The antibody covered a largely helical surface on a sulfotransferase domain-containing protein from a viral metagenome. Acidic side chains dominated this surface, interspersed with lysines and hydrophobic patches.

Target: MPYFKNDTINLLFIHIPKTGGSSVEFYFSNKFDVPLNNNSLYLFIDDEIKLTKNILVTSSLQHLTYNQMIQNNHLFNIDFNDIKIITIVRNPYKRIISDLFYLEKINSTTSSEEAFDIINDYLVSDDVDNHNIPQYKFIIDENNKIISNISILKTETLTNNMNDLGYADFDRHDNVNINKVNYFDYLNNKSIEVINDFYHLDFVFFNYNKI

Starting antibody Fv: VH: EVQLQQSGAELVKPGASVKLSCTASGFTFTIFSMHWVKQRPEQGLEWIGRIIPRGGNTKYDPKFQGKATITADTSSNTAYLQLSSLTSEDTAVYYCARGSAMRYWGQGTTLTVSS VL: DIVLTQSQKFMSTSVGDRVSVTCKASQNIIKFLAWYQQKPGQSPKALIYSATFRHSGVPDRFTGSGSGTDFTLTISNVQSEDLAEYFCQQYRSKPLTFGGGTKLEIK

Predicted starting complex, target first:
Amino acid sequence: MPYFKNDTINLLFIHIPKTGGSSVEFYFSNKFDVPLNNNSLYLFIDDEIKLTKNILVTSSLQHLTYNQMIQNNHLFNIDFNDIKIITIVRNPYKRIISDLFYLEKINSTTSSEEAFDIINDYLVSDDVDNHNIPQYKFIIDENNKIISNISILKTETLTNNMNDLGYADFDRHDNVNINKVNYFDYLNNKSIEVINDFYHLDFVFFNYNKI
Amino acid sequence: EVQLQQSGAELVKPGASVKLSCTASGFTFTIFSMHWVKQRPEQGLEWIGRIIPRGGNTKYDPKFQGKATITADTSSNTAYLQLSSLTSEDTAVYYCARGSAMRYWGQGTTLTVSS
Amino acid sequence: DIVLTQSQKFMSTSVGDRVSVTCKASQNIIKFLAWYQQKPGQSPKALIYSATFRHSGVPDRFTGSGSGTDFTLTISNVQSEDLAEYFCQQYRSKPLTFGGGTKLEIK
């Protein structure tokens, strides 16, 4: 979860995977002149960093959950005074399919029946850099409540949401549908049922419709 | 057609090592986790561990840590289970399976550890 | 570790009957439960995944139900070829674990 801190800004971006977060990270890095590196909690944790900092998490710094960050804040030095917190959520069906393409687990020739087998393995994977974690779990506290004073943006309306936050020069120029695919072609009824059950609270908390 | 073809039965002496193989066909080998399962008549089915063939990431049941080594060769679509310091407790049938829900299983390899 | 308990080790039934094999998890596993059939001398065959979904080619008389901690495999209209041992398996958390099995005998 990238952290943008200098004399004029104190902003924590909780980067939920496959929501368009990279565009926002690069925008904030350029706007606030804060490099995307280990100090801004952006890079993957390699073995040297783990040994040097005694970090016990298995995800990249970029995709830490709020609770993972809090449990390790003695290592990260996040200042919670007057902090601004932002995240982006996405339609759960589109997010999972986008990630399966990103991880190269599916391609354009993958049948929906084959994709269903892949989804079942994906949902229980522990080596996907927190990509499979339900989105709401990135932004809950130790009491299982969504953290207060957070701005929750949506991939589907990201440019408008960023403009409403005062970032009127934000222009989403990365291609969120680079593969030019209909994401629902890869989902059969069985996949939809499993996604509906596993990501249930994402649909409820973020007002996405189940199909 | 998805197939997991396992290597043949092994008869080995205590203290030796053995390497069992599982050759995959009919699917893209690098997409699915590959799992190894031990079966003994009175002990049932025991999960040994799994490998993600892309990248070689492994996870083991703690009971098999140090006993088992799982590897994969993506050029031959083959997963391997190496068992070291064999004892009579390692006598079992060993299965490979695809994915955490184990939709497809190999035919099994019988390992006998006998002096 | 998540312990799966199949309380009945043996069940005896007749062709045409309805039987239920139970599996209880020590922790909430949502629907990350699979059912397997193993006939004597054979490898396990996958029947059910995600607690309730049949794999293609599995007869309709096999039905999975349950969520959370309590799961059931129901075999309706039992056939002679259903003579097998039935195992549940959870895949919610590692290490993956199996139930102890239920041997079904057909009279």

The heavy chain faced the target's D117, D121 and D126, while the light chain covered F116, V124 and F198. Numbering runs sequentially along each chain rather than following an antibody scheme. All structures and binding outcomes here came from computation, with none measured experimentally. Each mutant was compared with the reference, the best design up to that point.

## Heavy-chain 31 and 103

Swapping heavy-chain I to V at position 31 and R to L at position 103 was predicted to boost binding. V31, in CDR-H1, kept the packing against target K105 and I118. L103, in CDR-H3, gave up a salt bridge and only grazed target D117, so the contacts did not readily explain the gain. This mutant became the reference.

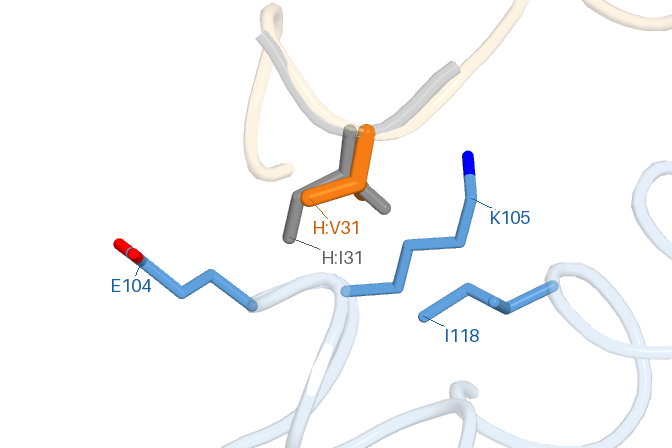
Heavy-chain I to V at position 31 near target E104, K105 and I118, with the old side chain gray, the new orange and target residues blue. Dashes in these pictures mark polar contacts in a single prediction; the text counts only contacts that most of the models share.

## Heavy-chain 32

A lone heavy-chain swap, F to Y at position 32, ranked far lower. The phenylalanine had rested against target D117 and I118. Tyrosine added only a hydroxyl, yet the mutant could not be placed reliably, leaving the cause unclear.

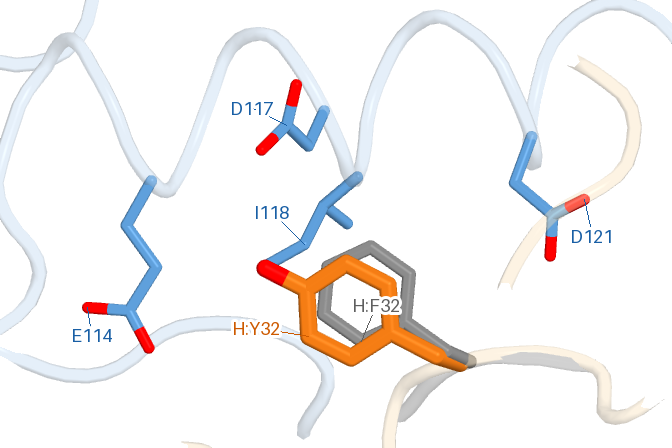
Heavy-chain F to Y at position 32, with target E114, D117, I118 and D121.

## Heavy-chain 52 and 100, light-chain 31

Heavy-chain I to V at position 52 and S to R at position 100, with light-chain K to L at position 31, were expected to hurt greatly. No dependable complex emerged. Heavy-chain S100 had hydrogen-bonded to target D121 through both backbone and side chain, an arrangement arginine may have disturbed. The other two had lightly touched target D127 and packed against D197, respectively.

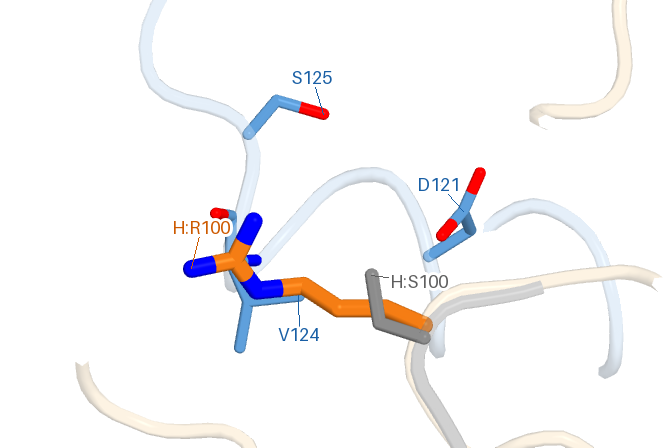
Heavy-chain S to R at position 100, overlaid on the earlier pose, with target D121, V124 and S125.

## Light-chain 32 and 91

The mutant with light-chain F to L at position 32 and Y to F at position 91 ranked lower. Both new residues still met target V124, but L32 no longer reached target F198. The smaller side chain probably covered this hydrophobic patch less completely.

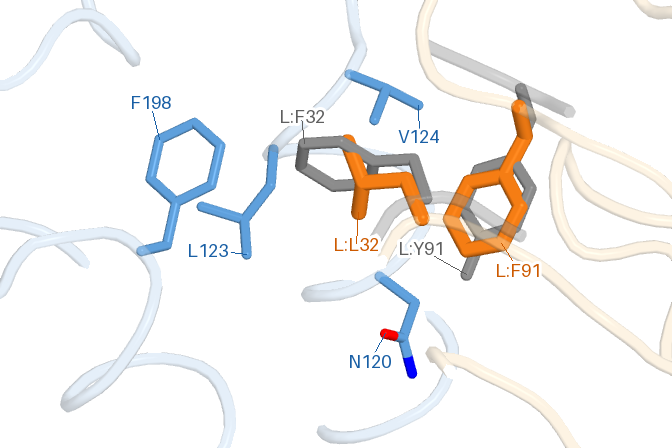
Light-chain F to L at position 32 and Y to F at position 91, with target N120, L123, V124 and F198.

## Heavy-chain 31 and 57, light-chain 32 and 91

Heavy-chain V to S at position 31 and N to I at position 57, combined with the same two light-chain swaps, were predicted to diminish binding sharply. The binding position became uncertain. Serine offered less nonpolar surface for target K105 and I118, which may have deepened the loss. Heavy-chain N57 had merely brushed target D127.

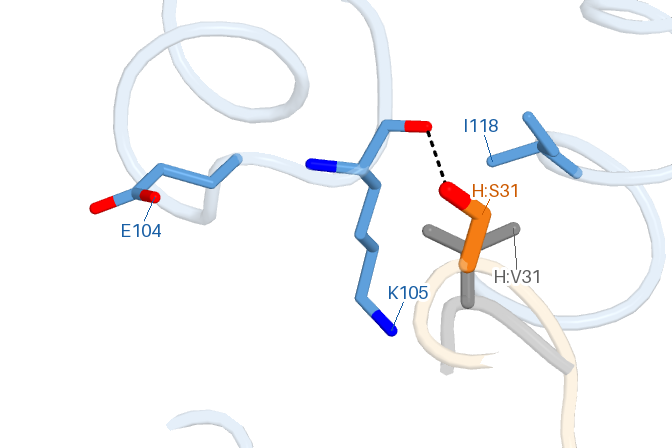
Heavy-chain V to S at position 31, with target E104, K105 and I118.

## Light-chain 53

Changing light-chain F to M at position 53 was expected to hurt badly. This CDR-L2 ring had lain against target E193 and V194. Flexible methionine perhaps supported that packing poorly, but the model was too uncertain to tell.

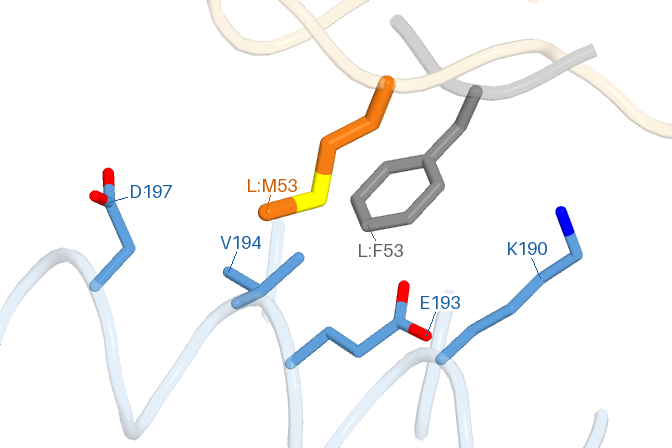
Light-chain F to M at position 53, with target K190, E193, V194 and D197.

## Heavy-chain 32, 33 and 52, light-chain 94

Heavy-chain F to H at position 32, S to K at 33 and I to R at 52, plus light-chain K to N at 94, ranked lower. H32 hydrogen-bonded to target D117, and K33 and R52 formed salt bridges with target D121. However, R52 approached the like-charged target K105, and target D126 lost its bridges to heavy-chain R50 and K59 and light-chain K94. The new pairings apparently did not repay those losses.

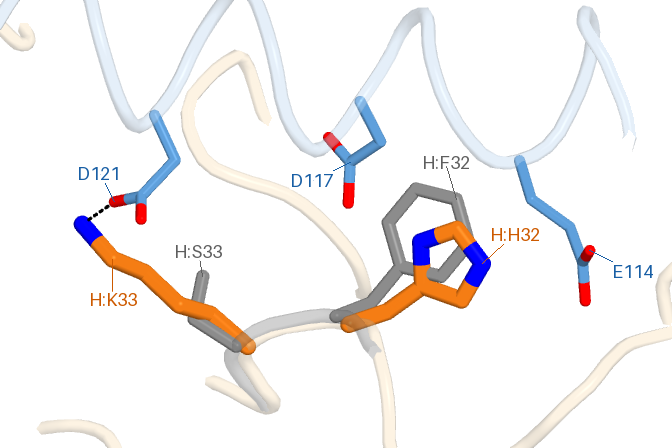
Heavy-chain F to H at position 32 and S to K at 33, with the old binder overlaid on the new pose, beside target E114, D117 and D121.

## Heavy-chain 32 and 54, light-chain 32 and 49

Heavy-chain F to K at position 32 and R to W at 54, with light-chain F to I at 32 and Y to I at 49, were predicted to diminish binding severely. No credible arrangement was found. The swaps removed three rings that had packed against the target, along with an arginine hydrogen-bonded to the backbone of target L103 and E104. No single swap could be blamed.

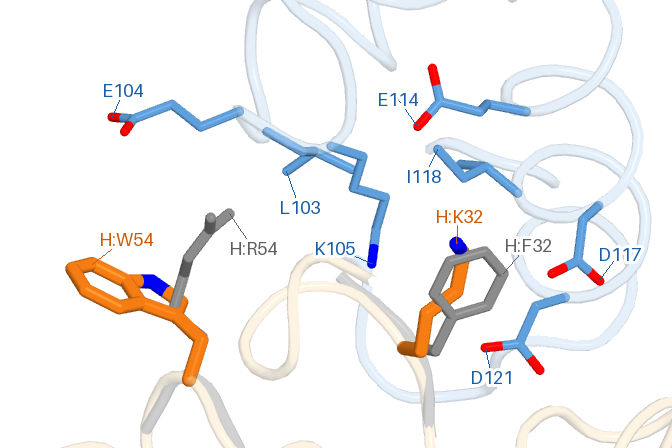
Heavy-chain R to W at position 54 and F to K at 32, with target L103, E104, K105, D117 and I118.

## Heavy-chain 52

On its own, heavy-chain I to E at position 52 was expected to help. Isoleucine had scarcely reached target D127, and glutamate sat close to the like-charged D121 and D127. Its CDR-H2 neighbors nevertheless gained salt bridges, R50 with target D127 and R54 with target E104, suggesting an indirect benefit. The mutant became the reference.

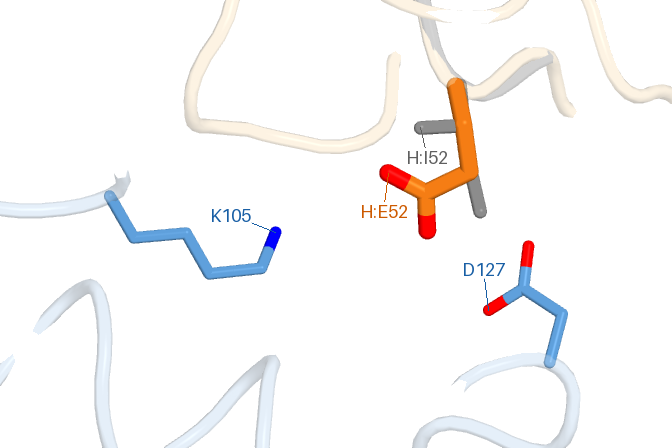
Heavy-chain I to E at position 52, with target K105 and D127.

## Heavy-chain 54, light-chain 30 and 53

Heavy-chain R to K at position 54, with light-chain I to L at 30 and F to Y at 53, ranked higher. K54 kept the bridge to target E104 and hydrogen-bonded to the L103 backbone, while L30 just reached target F198. Y53 packed less widely but hydrogen-bonded to target E193, plausibly suiting this charged helix. All three were carried forward.

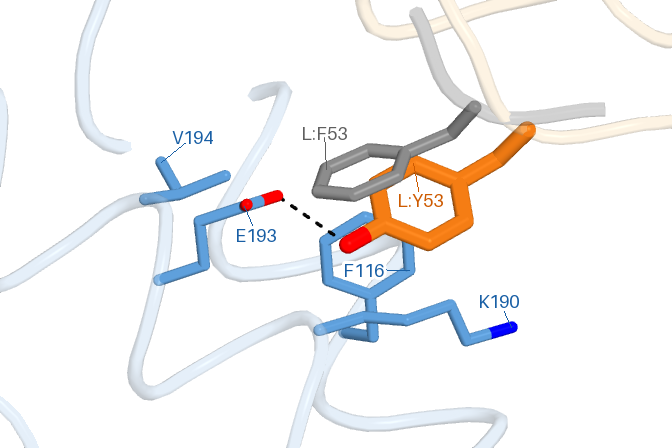
Light-chain F to Y at position 53, with target F116, K190, E193 and V194.

## Heavy-chain 32 and 103, light-chain 33 and 55

Heavy-chain F to Y at position 32 and L to R at 103, with light-chain L to F at 33 and H to Q at 55, were predicted to boost binding. R103 restored the bridge to target D117, and Y32 packed as phenylalanine had. Neither light-chain swap made steady contact, although nearby L30 and F32 gained packing on target F198 and V194, respectively. Tyrosine's earlier cost therefore seemed to depend on its surroundings. This became the reference.

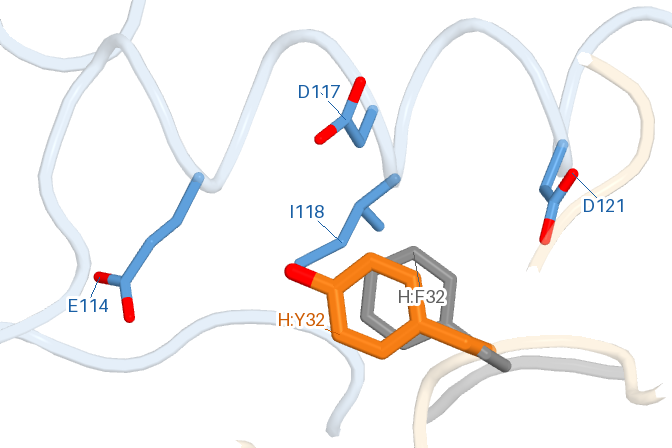
Heavy-chain F to Y at position 32, with target E114, D117, I118 and D121.

## Heavy-chain 32 and 50, light-chain 53

Heavy-chain Y to W at position 32 and R to W at 50, with light-chain Y to V at 53, ranked about the same. W32 extended its packing to target D121, and V53 traded the E193 hydrogen bond for contact with target F116. W50 forfeited bridges to target D126 and D127. Gains and losses apparently balanced, and the reference stood.

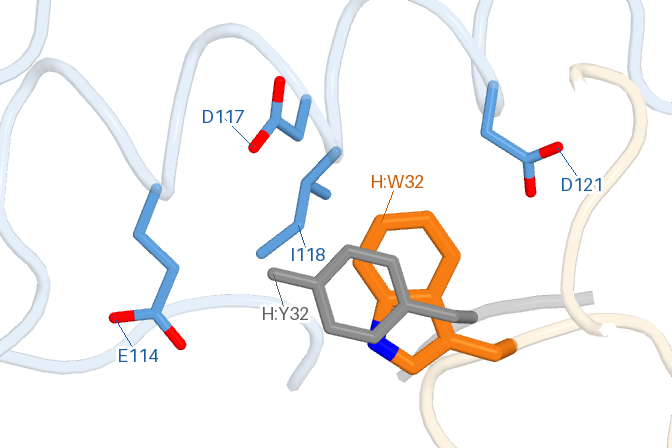
Heavy-chain Y to W at position 32, with target E114, D117, I118 and D121.

## Heavy-chain 100, light-chain 50

Swapping S to R at both heavy-chain position 100 and light-chain position 50 ranked far lower. The arginines bridged to target D126 and D197, respectively. Meanwhile, heavy-chain R50 lost its bridge to D126, E52 its bridge to target K105, and S33 its backbone bond to target D121. The long side chains seemingly disrupted an established network.

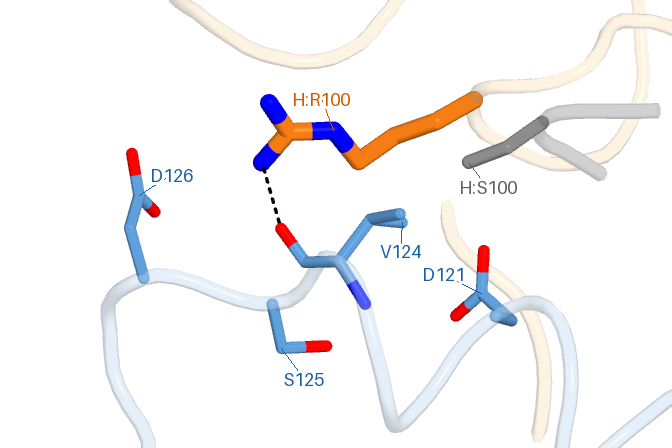
Heavy-chain S to R at position 100, with target D121, V124, S125 and D126.

## Heavy-chain 33 and 59, light-chain 49 and 53

Heavy-chain S to V at position 33 and K to E at 59, with light-chain Y to R at 49 and Y to K at 53, were expected to hurt considerably. The complex could not be modelled with confidence. Valine lacked a hydroxyl for target D121, glutamate reversed the charge facing target D126, and both light-chain swaps risked repelling target K190.

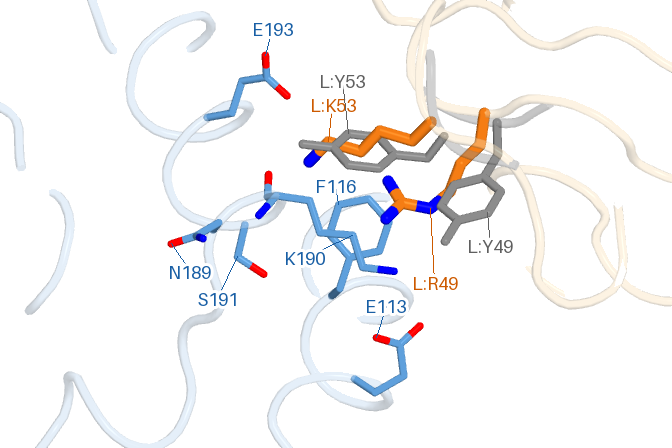
Light-chain Y to R at position 49 and Y to K at 53, overlaid on the earlier pose, with target F116, K190 and E193.

## What the predictions favored

The eleventh mutant was the best overall, ranking far higher than the start, with a confidently predicted interface.

Final design: VH: EVQLQQSGAELVKPGASVKLSCTASGFTFTVYSMHWVKQRPEQGLEWIGRIEPKGGNTKYDPKFQGKATITADTSSNTAYLQLSSLTSEDTAVYYCARGSAMRYWGQGTTLTVSS VL: DIVLTQSQKFMSTSVGDRVSVTCKASQNILKFFAWYQQKPGQSPKALIYSATYRQSGVPDRFTGSGSGTDFTLTISNVQSEDLAEYFCQQYRSKPLTFGGGTKLEIK

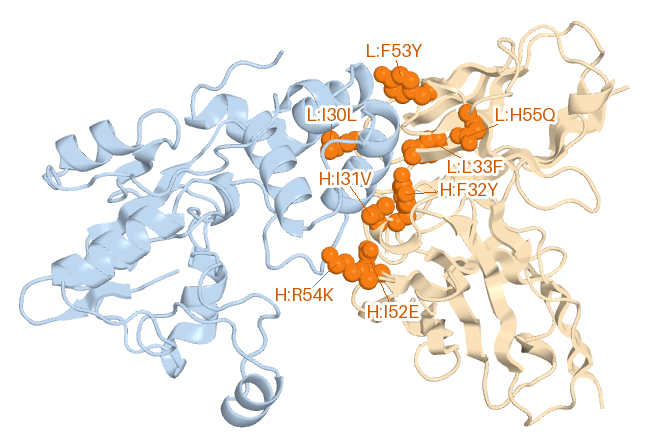
The final complex, with the target pale blue, the binder pale orange and side chains differing from the start as orange spheres.

On the heavy chain, the predictions favored small hydrogen-bonding serines at 33 and 100 for target D121, and positive charges at 50, 54, 59 and 98 for target D126, D127, E104 and D117. Valine at 31 and an aromatic ring at 32 covered target I118. Glutamate at 52, the only swap that helped alone, ultimately paired with target K105.

On the light chain, they favored leucine at 30 and phenylalanine at 32 over the hydrophobic patch around target F198, and tyrosines at 49 and 53 for target K190 and E193. They argued against methionine at light-chain 53 and, less directly, against shrinking light-chain F32 or crowding target D121 with long basic side chains. Even on this acidic surface, added positive charge was a poor trade when existing bonds were lost.